# Editing a minibinder against the Colicin D immunity protein domain-containing protein

The target is the Colicin D immunity protein domain-containing protein.

Target sequence, possibly a single domain: MNQEKVKRILLGQIREYLDGEITKEEYEAMAEPFYSQYCHLIIETSFYKIFSETIPDCCIINVDEPGNEIEKERDFRKILTETYIRLKEVL

Starting minibinder: MKKKKEKRKARLEKKLRKLKRFLEELRIAAHNTLIYLLEEMEEKAKEEDGEEAIEEVEKKLSKFLRSYINQVGRILKKIEEIREELKQ

Modelled complex:
Amino acid sequence: MNQEKVKRILLGQIREYLDGEITKEEYEAMAEPFYSQYCHLIIETSFYKIFSETIPDCCIINVDEPGNEIEKERDFRKILTETYIRLKEVL
Amino acid sequence: MKKKKEKRKARLEKKLRKLKRFLEELRIAAHNTLIYLLEEMEEKAKEEDGEEAIEEVEKKLSKFLRSYINQVGRILKKIEEIREELKQ
């Protein structure tokens, strides 16, 4: 496992969700342990800064809030789409 | 009435458990990162230009610590919010 592979896998997990291949819950369950296990390989990169400042908040910290489920899923997808674009720019 | 209150409590308690579990995962990530950087620092200290290499490792450590502290802070704030909601 190296820096480039970690970035590609994290980015690919977001893509799988956005393409509808996995559910939000499946993405969160897959990404959380991978991030905690391998984030040390990318800590010096802009990729890590962008990822660590956005993804944990929307996936873990702010999850399961009461409210309109359609709006929450739409907002979640918007954040993941914007983050995906930013992450791809700094590979 | 009783069902609604129990569902809200169960949702909040489940979320609290998820946040505490993630906090433990962050602790594990921090432990692994510190060991990794300390080993890199020891390796660099053996090189001819070791002081410059050590400074670069210190930059990585500083960036990691800022990110870690910010993540922990957001989690602790959310945990406090949930504890207050449980009192309602």

Every structure and binding outcome here is predicted by computation, and none has been measured.

## Candidate 1: E25N

E25N, in the binder's first helix, is predicted to strengthen binding. The starting design cannot be placed on the target with any confidence, so there are no old contacts to compare. In the edited design, N25 forms a hydrogen bond with target E32.

A glutamate in that spot would bring two negative charges together, whereas asparagine is neutral and can donate a hydrogen bond to a carboxylate. That is a plausible reason for the gain. This candidate becomes the baseline.

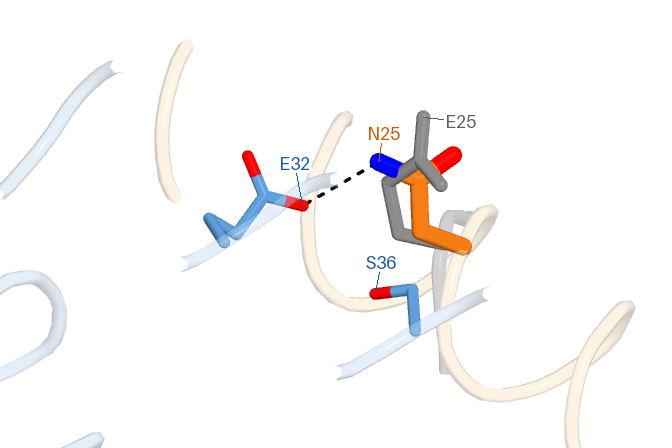
E25N is shown with target E32 and S36, with the old side chain in gray, the new one in orange and the target's residues in blue. Dashes in these pictures mark polar contacts in a single prediction; the description keeps to bonds found in a majority of the models.

## Candidate 2: E40K and Y68Q

With E40K in helix 1 and Y68Q in helix 2, predicted binding is improved. Binder E40 has no lasting contact with the target, but K40 forms a salt bridge with target E44. Binder position 68 has no steady partner as either tyrosine or glutamine.

The binder also shifts on the target. Its K15 leaves target E65 to lie against target D64 and hydrogen bond to that residue's backbone, and the backbone of N25 bonds to target S36. Binder K18 loses its salt bridge to target D64, and binder L19 comes away from target I61. Reversing a charge beside a glutamate makes chemical sense, but either edit could contribute to the rearrangement. Both are carried forward.

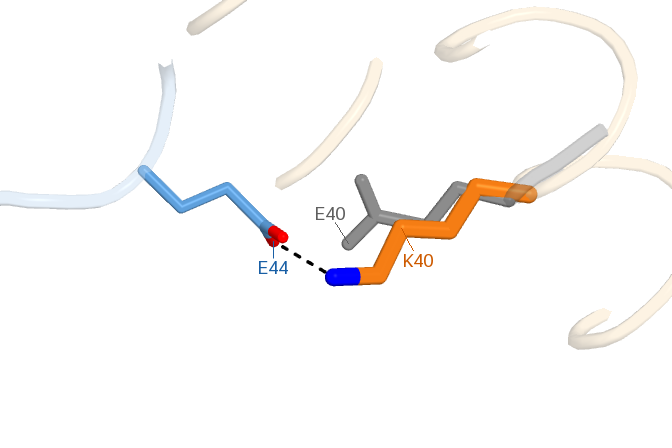
E40K is shown beside target E44, with the old binder laid onto the new pose.

## Candidate 3: R11M

R11M leaves predicted binding essentially unchanged. R11, early in helix 1, rests against target P66, and the methionine keeps no steady hold on the target. That contact therefore seems to contribute little, and the baseline retains R11.

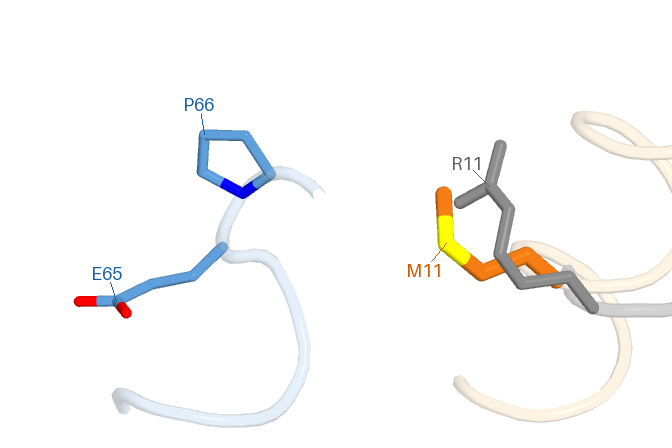
R11M is shown with target E65 and P66.

## Candidate 4: L37M and E85Q

The candidate carrying L37M and E85Q is predicted to bind worse. In helix 1, L37 only grazes target I43, while the longer methionine settles against it. Near the end of helix 2, E85Q removes a negative charge that sits close to target E65.

Both changes look helpful locally, but other contacts move. Binder Y36 loses its hydrogen bond to target E44, and binder I75 slides from target I60 to I61. Binder K15 trades its bond to the backbone of target D64 for a salt bridge with target E65, while binder K18 pairs with D64. These rearrangements may outweigh the local gains, though neither edit can be singled out. Neither is kept.

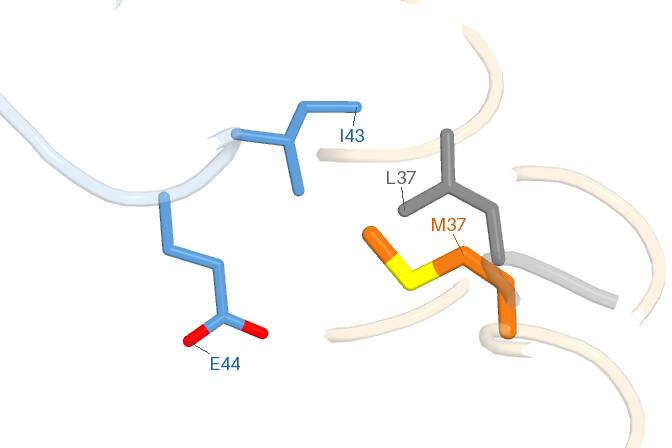
L37M is shown next to target I43 and E44.

## Candidate 5: E56R and V57L

Together, E56R and V57L in helix 2 are expected to give a stronger binder. Position 56 makes no steady target contact before or after. V57 has none either, while the longer leucine just reaches target E44. Meanwhile, binder K60 loses its salt bridge to that glutamate.

The contacts do not explain the gain. Arginine may suit a largely acidic target surface, and leucine generally favors a helix more than valine does, but both ideas are conjecture. The two edits join the baseline.

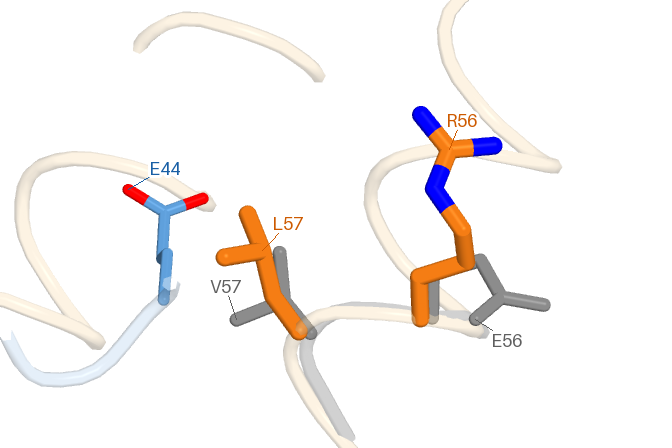
V57L and E56R are shown with target E44.

## Candidate 6: K18E and I82A

Predicted binding is sharply reduced by K18E with I82A. In the baseline, K18 on helix 1 forms a salt bridge with target E28. Glutamate cannot keep that pairing and lies against target V63 instead. On helix 2, shortening I82 to alanine removes a faint contact with target D64.

New packing of binder F22 with target V63 and of binder Q71 with target I60 does not compensate. The likeliest cause is the exchange of an attractive charge for a repulsive one near target E28, although I82A may share the blame. The baseline stays as it is.

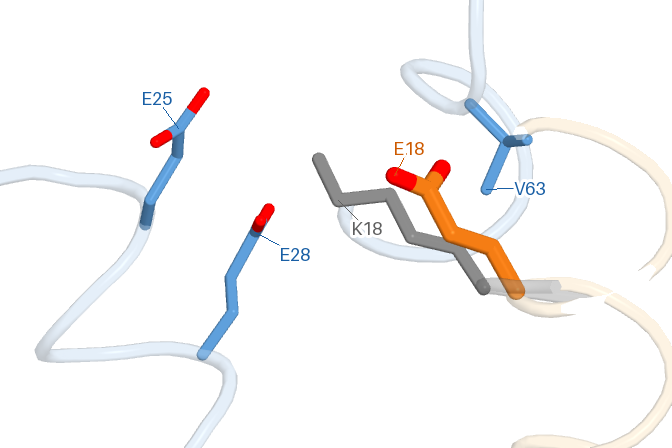
K18E is shown with target E25, E28 and V63.

## Candidate 7: T33Q and L57H

T33Q and L57H yield a design that is predicted to bind far worse. T33, in helix 1, sits against target I43, whereas glutamine lies against target H40. In helix 2, histidine gives up the light touch that L57 has on target E44.

The pose moves as well. Binder R11 and K15 find hydrogen bonds to the backbones of target D64 and I61, respectively, and K15 pairs with target E65. However, binder K18 loses its salt bridge to target E28, and target S36 loses both its hydrogen bond to the backbone of binder N25 and its packing with binder A29. A long polar side chain may fit poorly at position 33 and displace the helix, but its effect cannot be separated from that of L57H. Both edits are dropped.

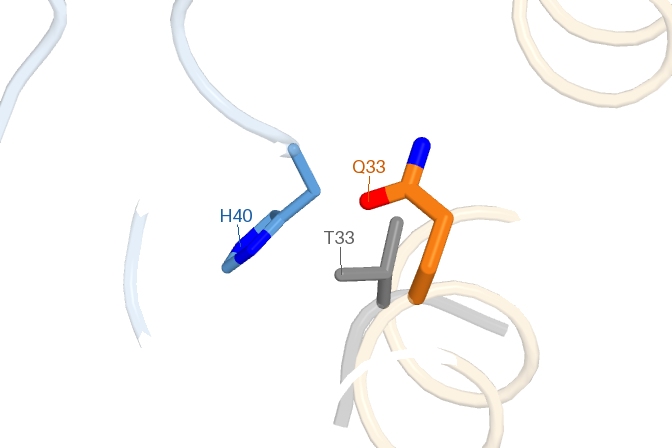
T33Q is shown near target H40, with the old binder superimposed on the new pose.

## Candidate 8: F22M

On its own, F22M improves predicted binding. F22, in helix 1, contacts target E32 and I60. Methionine keeps those neighbors and also reaches target C59 and V63. Elsewhere, binder K18 gains packing with target V63 and binder Q71 with target I60, while binder R21 loses a salt bridge to target E32.

As this is a single edit, the credit belongs to it. A flexible nonpolar chain can probably follow the surface formed by target C59, I60 and V63 more closely than a rigid ring can. M22 enters the baseline.

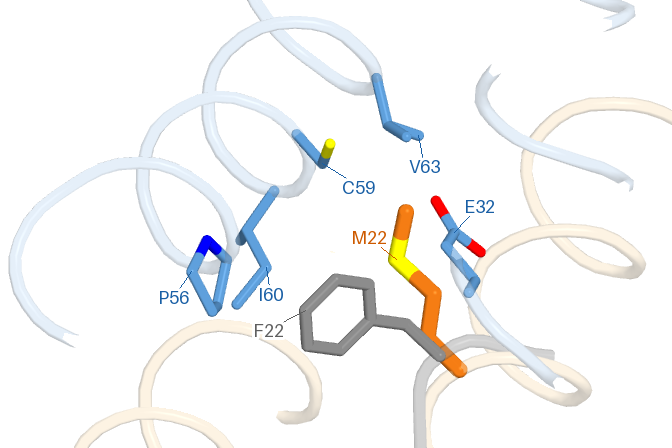
F22M is shown among target E32, P56, C59, I60 and V63.

## Candidate 9: T33V and S67H

With T33V and S67H, predicted binding is about the same. Valine has nearly the shape of threonine, with a methyl in place of the hydroxyl. It keeps the contact with target I43 and adds target H40. In helix 2, S67 has no steady partner, while histidine hydrogen bonds to the backbone of target S52.

Binder I28 also meets target S36, and binder Q71 bonds to target D57. The contacts do not show why these additions bring no net benefit. This pair is not carried forward.

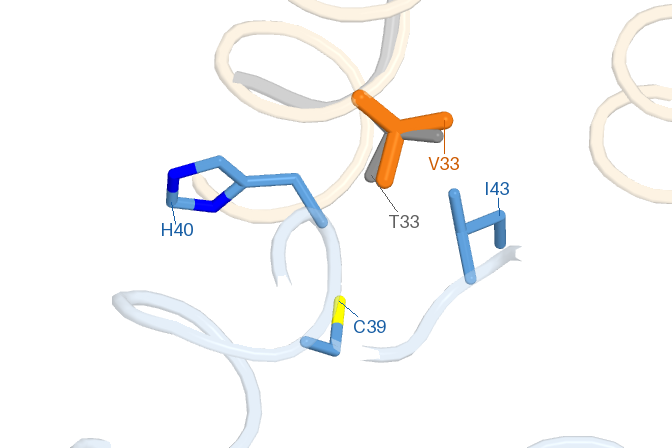
T33V is shown with target C39, H40 and I43.

## Candidate 10: T33V and E81R

Pairing T33V with E81R is predicted to strengthen binding. V33 again lies against target H40 and I43, where threonine meets only I43. Late in helix 2, E81 holds a negative charge near target D64. Arginine removes that repulsion, although it only brushes D64 and forms no salt bridge.

Binder K78 exchanges its packing with target D64 for a hydrogen bond to the backbone of target I61. Binder K15 settles against target D64, and binder Q71 bonds to target D57. The contrast with the previous candidate points toward E81R, but neither edit is tested alone, and S67H could have masked a benefit from valine. Both V33 and R81 go into the baseline.

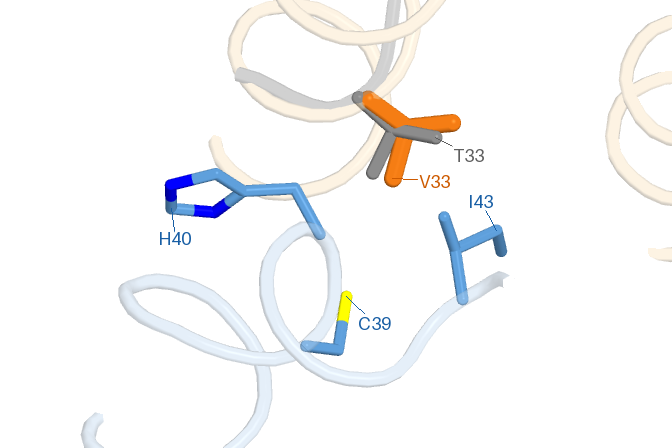
T33V is shown beside target C39, H40 and I43.

## Candidate 11: R8Y

R8Y makes no appreciable difference to predicted binding. Neither side chain engages the target from this position near the start of helix 1. Binder E85 no longer sits close to the like charge of target D64, but that brings no evident gain. The baseline keeps R8.

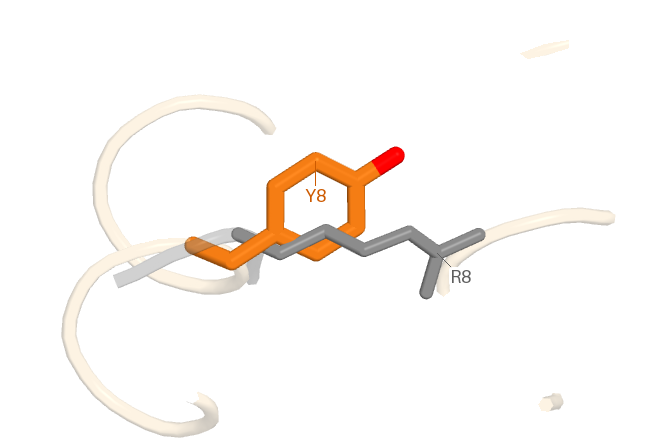
R8Y is shown with no target residue close enough to draw.

## Candidate 12: L26Y and I75F

The design with L26Y and I75F is expected to be a much weaker binder. In helix 1, L26 skims target S36, while tyrosine lies against target P56. In helix 2, position 75 contacts target I60 as either isoleucine or phenylalanine.

Binder R21 and N25 gain contacts with target E32. However, binder K15 loses its packing with target D64, and binder K78 loses both its packing with target I61 and its bond to that backbone. The bulky rings may prevent the helices from seating closely, though either one could be mainly responsible. Neither edit is kept.

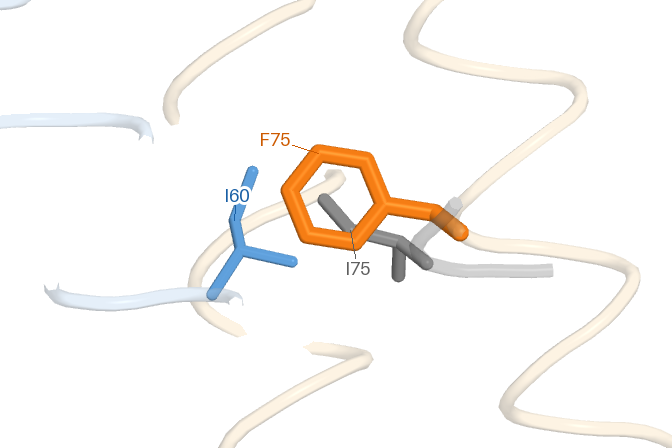
I75F is shown with target I60.

## Candidate 13: E48K

Predicted binding is effectively unchanged by E48K. This residue lies in the loop between the binder's helices and has no steady target contact with either charge. Adding positive charge away from the interface is apparently not enough to help, and E48 stays.

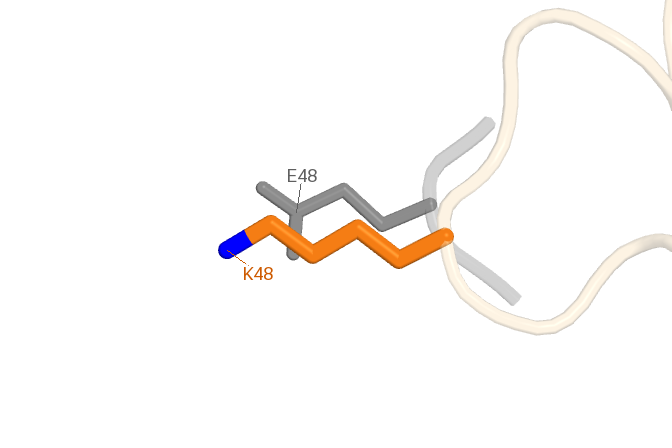
E48K is shown with no target residue within drawing range.

## Candidate 14: K18Y and Q71N

K18Y with Q71N is predicted to weaken binding. On helix 1, tyrosine lies against target E28 and V63 but cannot reproduce the lysine's salt bridge to E28. On helix 2, asparagine still meets target I60, yet it is one carbon shorter than glutamine and loses the hydrogen bond to target D57.

Binder K15 also loses its salt bridge to target D64, while binder N25 and K78 gain packing with target E32 and D64, respectively. Packing seems a poor substitute for the lost polar interactions, although the cost cannot be divided between the edits. The baseline keeps K18 and Q71.

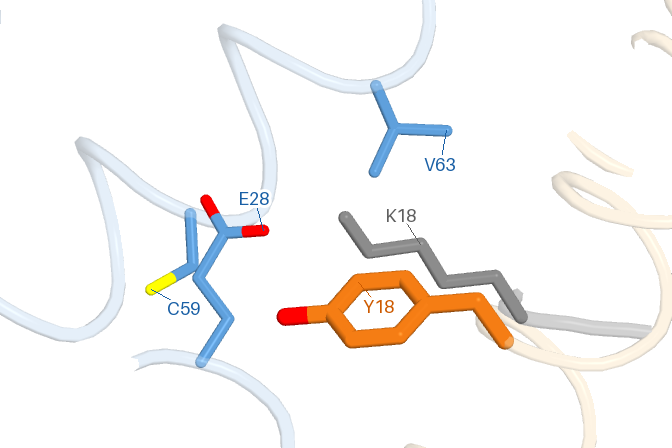
K18Y is shown with target E28, C59 and V63.

## Candidate 15: R74H

The R74H candidate is predicted to bind about as well as the baseline. R74, in helix 2, forms a salt bridge with target D57, whereas histidine makes only glancing contact with target I60. The salt bridge between binder K40 and target E44, which has lapsed in the baseline, reappears.

Either the pairing with target D57 is worth little, or the regained one offsets its loss. R74 is retained.

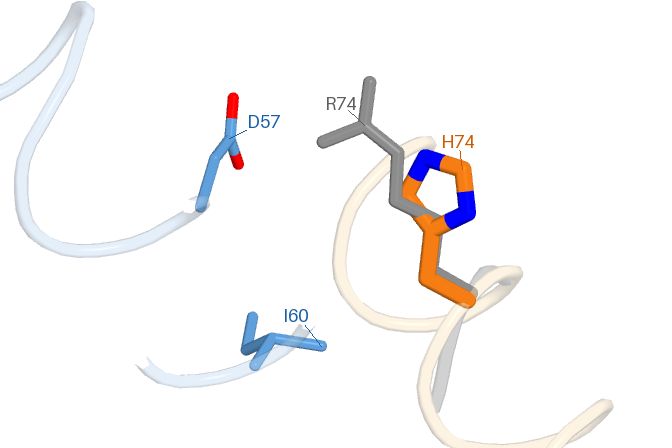
R74H is shown next to target D57 and I60.

## Candidate 16: D49G and E52K

D49G in the loop and E52K early in helix 2 leave predicted binding about where it is. Neither position holds a target contact before or after. Binder K40 again pairs with target E44 without an overall gain, which suggests that this salt bridge is marginal in the current pose. Neither edit is adopted.

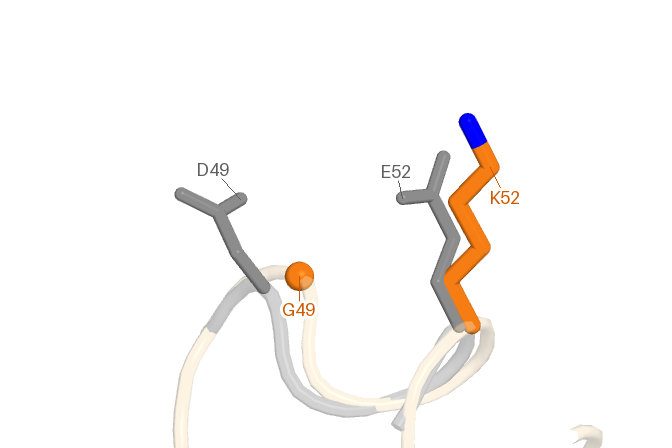
D49G and E52K are shown with no target residue near enough to include.

## The final design

The best design overall is candidate 10, which carries F22M, E25N, T33V, E40K, E56R, V57L, Y68Q and E81R. It is predicted to bind far better than the starting design, and its interface is modelled with confidence.

Final sequence: MKKKKEKRKARLEKKLRKLKRMLENLRIAAHNVLIYLLEKMEEKAKEEDGEEAIERLEKKLSKFLRSQINQVGRILKKIERIREELKQ

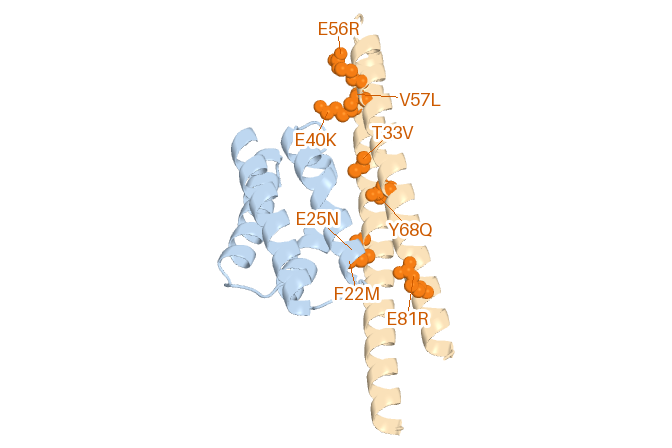
The whole final complex is shown with the target in pale blue, the binder in pale orange and the side chains that differ from the start as orange spheres.

## What this target wants from a binder

The predictions favor modestly sized nonpolar side chains on the target's hydrophobic patches. Target I60, I61 and V63 are covered by binder L19, M22 and I75, helped by K18, Q71 and K78, and methionine does better than phenylalanine at position 22. Target H40 and I43 meet binder V33 and Y36, with the tyrosine also bonding to target E44. Compact valine or threonine is accommodated at position 33.

Between these patches, binder N25, I28 and A29 lie close against target S36, and binder N32 bonds to the backbone of target Q37. At binder position 25, neutral asparagine is favored over glutamate.

Around the target's acidic residues, the predictions favor positive charges and hydrogen bond donors. Binder K18 pairs with target E28, and every candidate that loses this salt bridge is predicted to bind worse, though each carries two edits. Binder K15 pairs with target D64, and binder Q71 reaches target D57. The salt bridges of binder K40 and R74 appear less important, and the edits tried at binder positions 8, 11, 48, 49 and 52 make little difference.

The predictions argue against acidic residues at binder positions 18 and 25, and possibly 81. On the less certain evidence of paired edits, they also disfavor aromatic rings at 26 and 75 together, glutamine at 33 with histidine at 57, tyrosine at 18 with asparagine at 71, and methionine at 37 with glutamine at 85. Each of those pairs makes a new local contact while disturbing others, so an edit is best judged by its effect on the whole interface.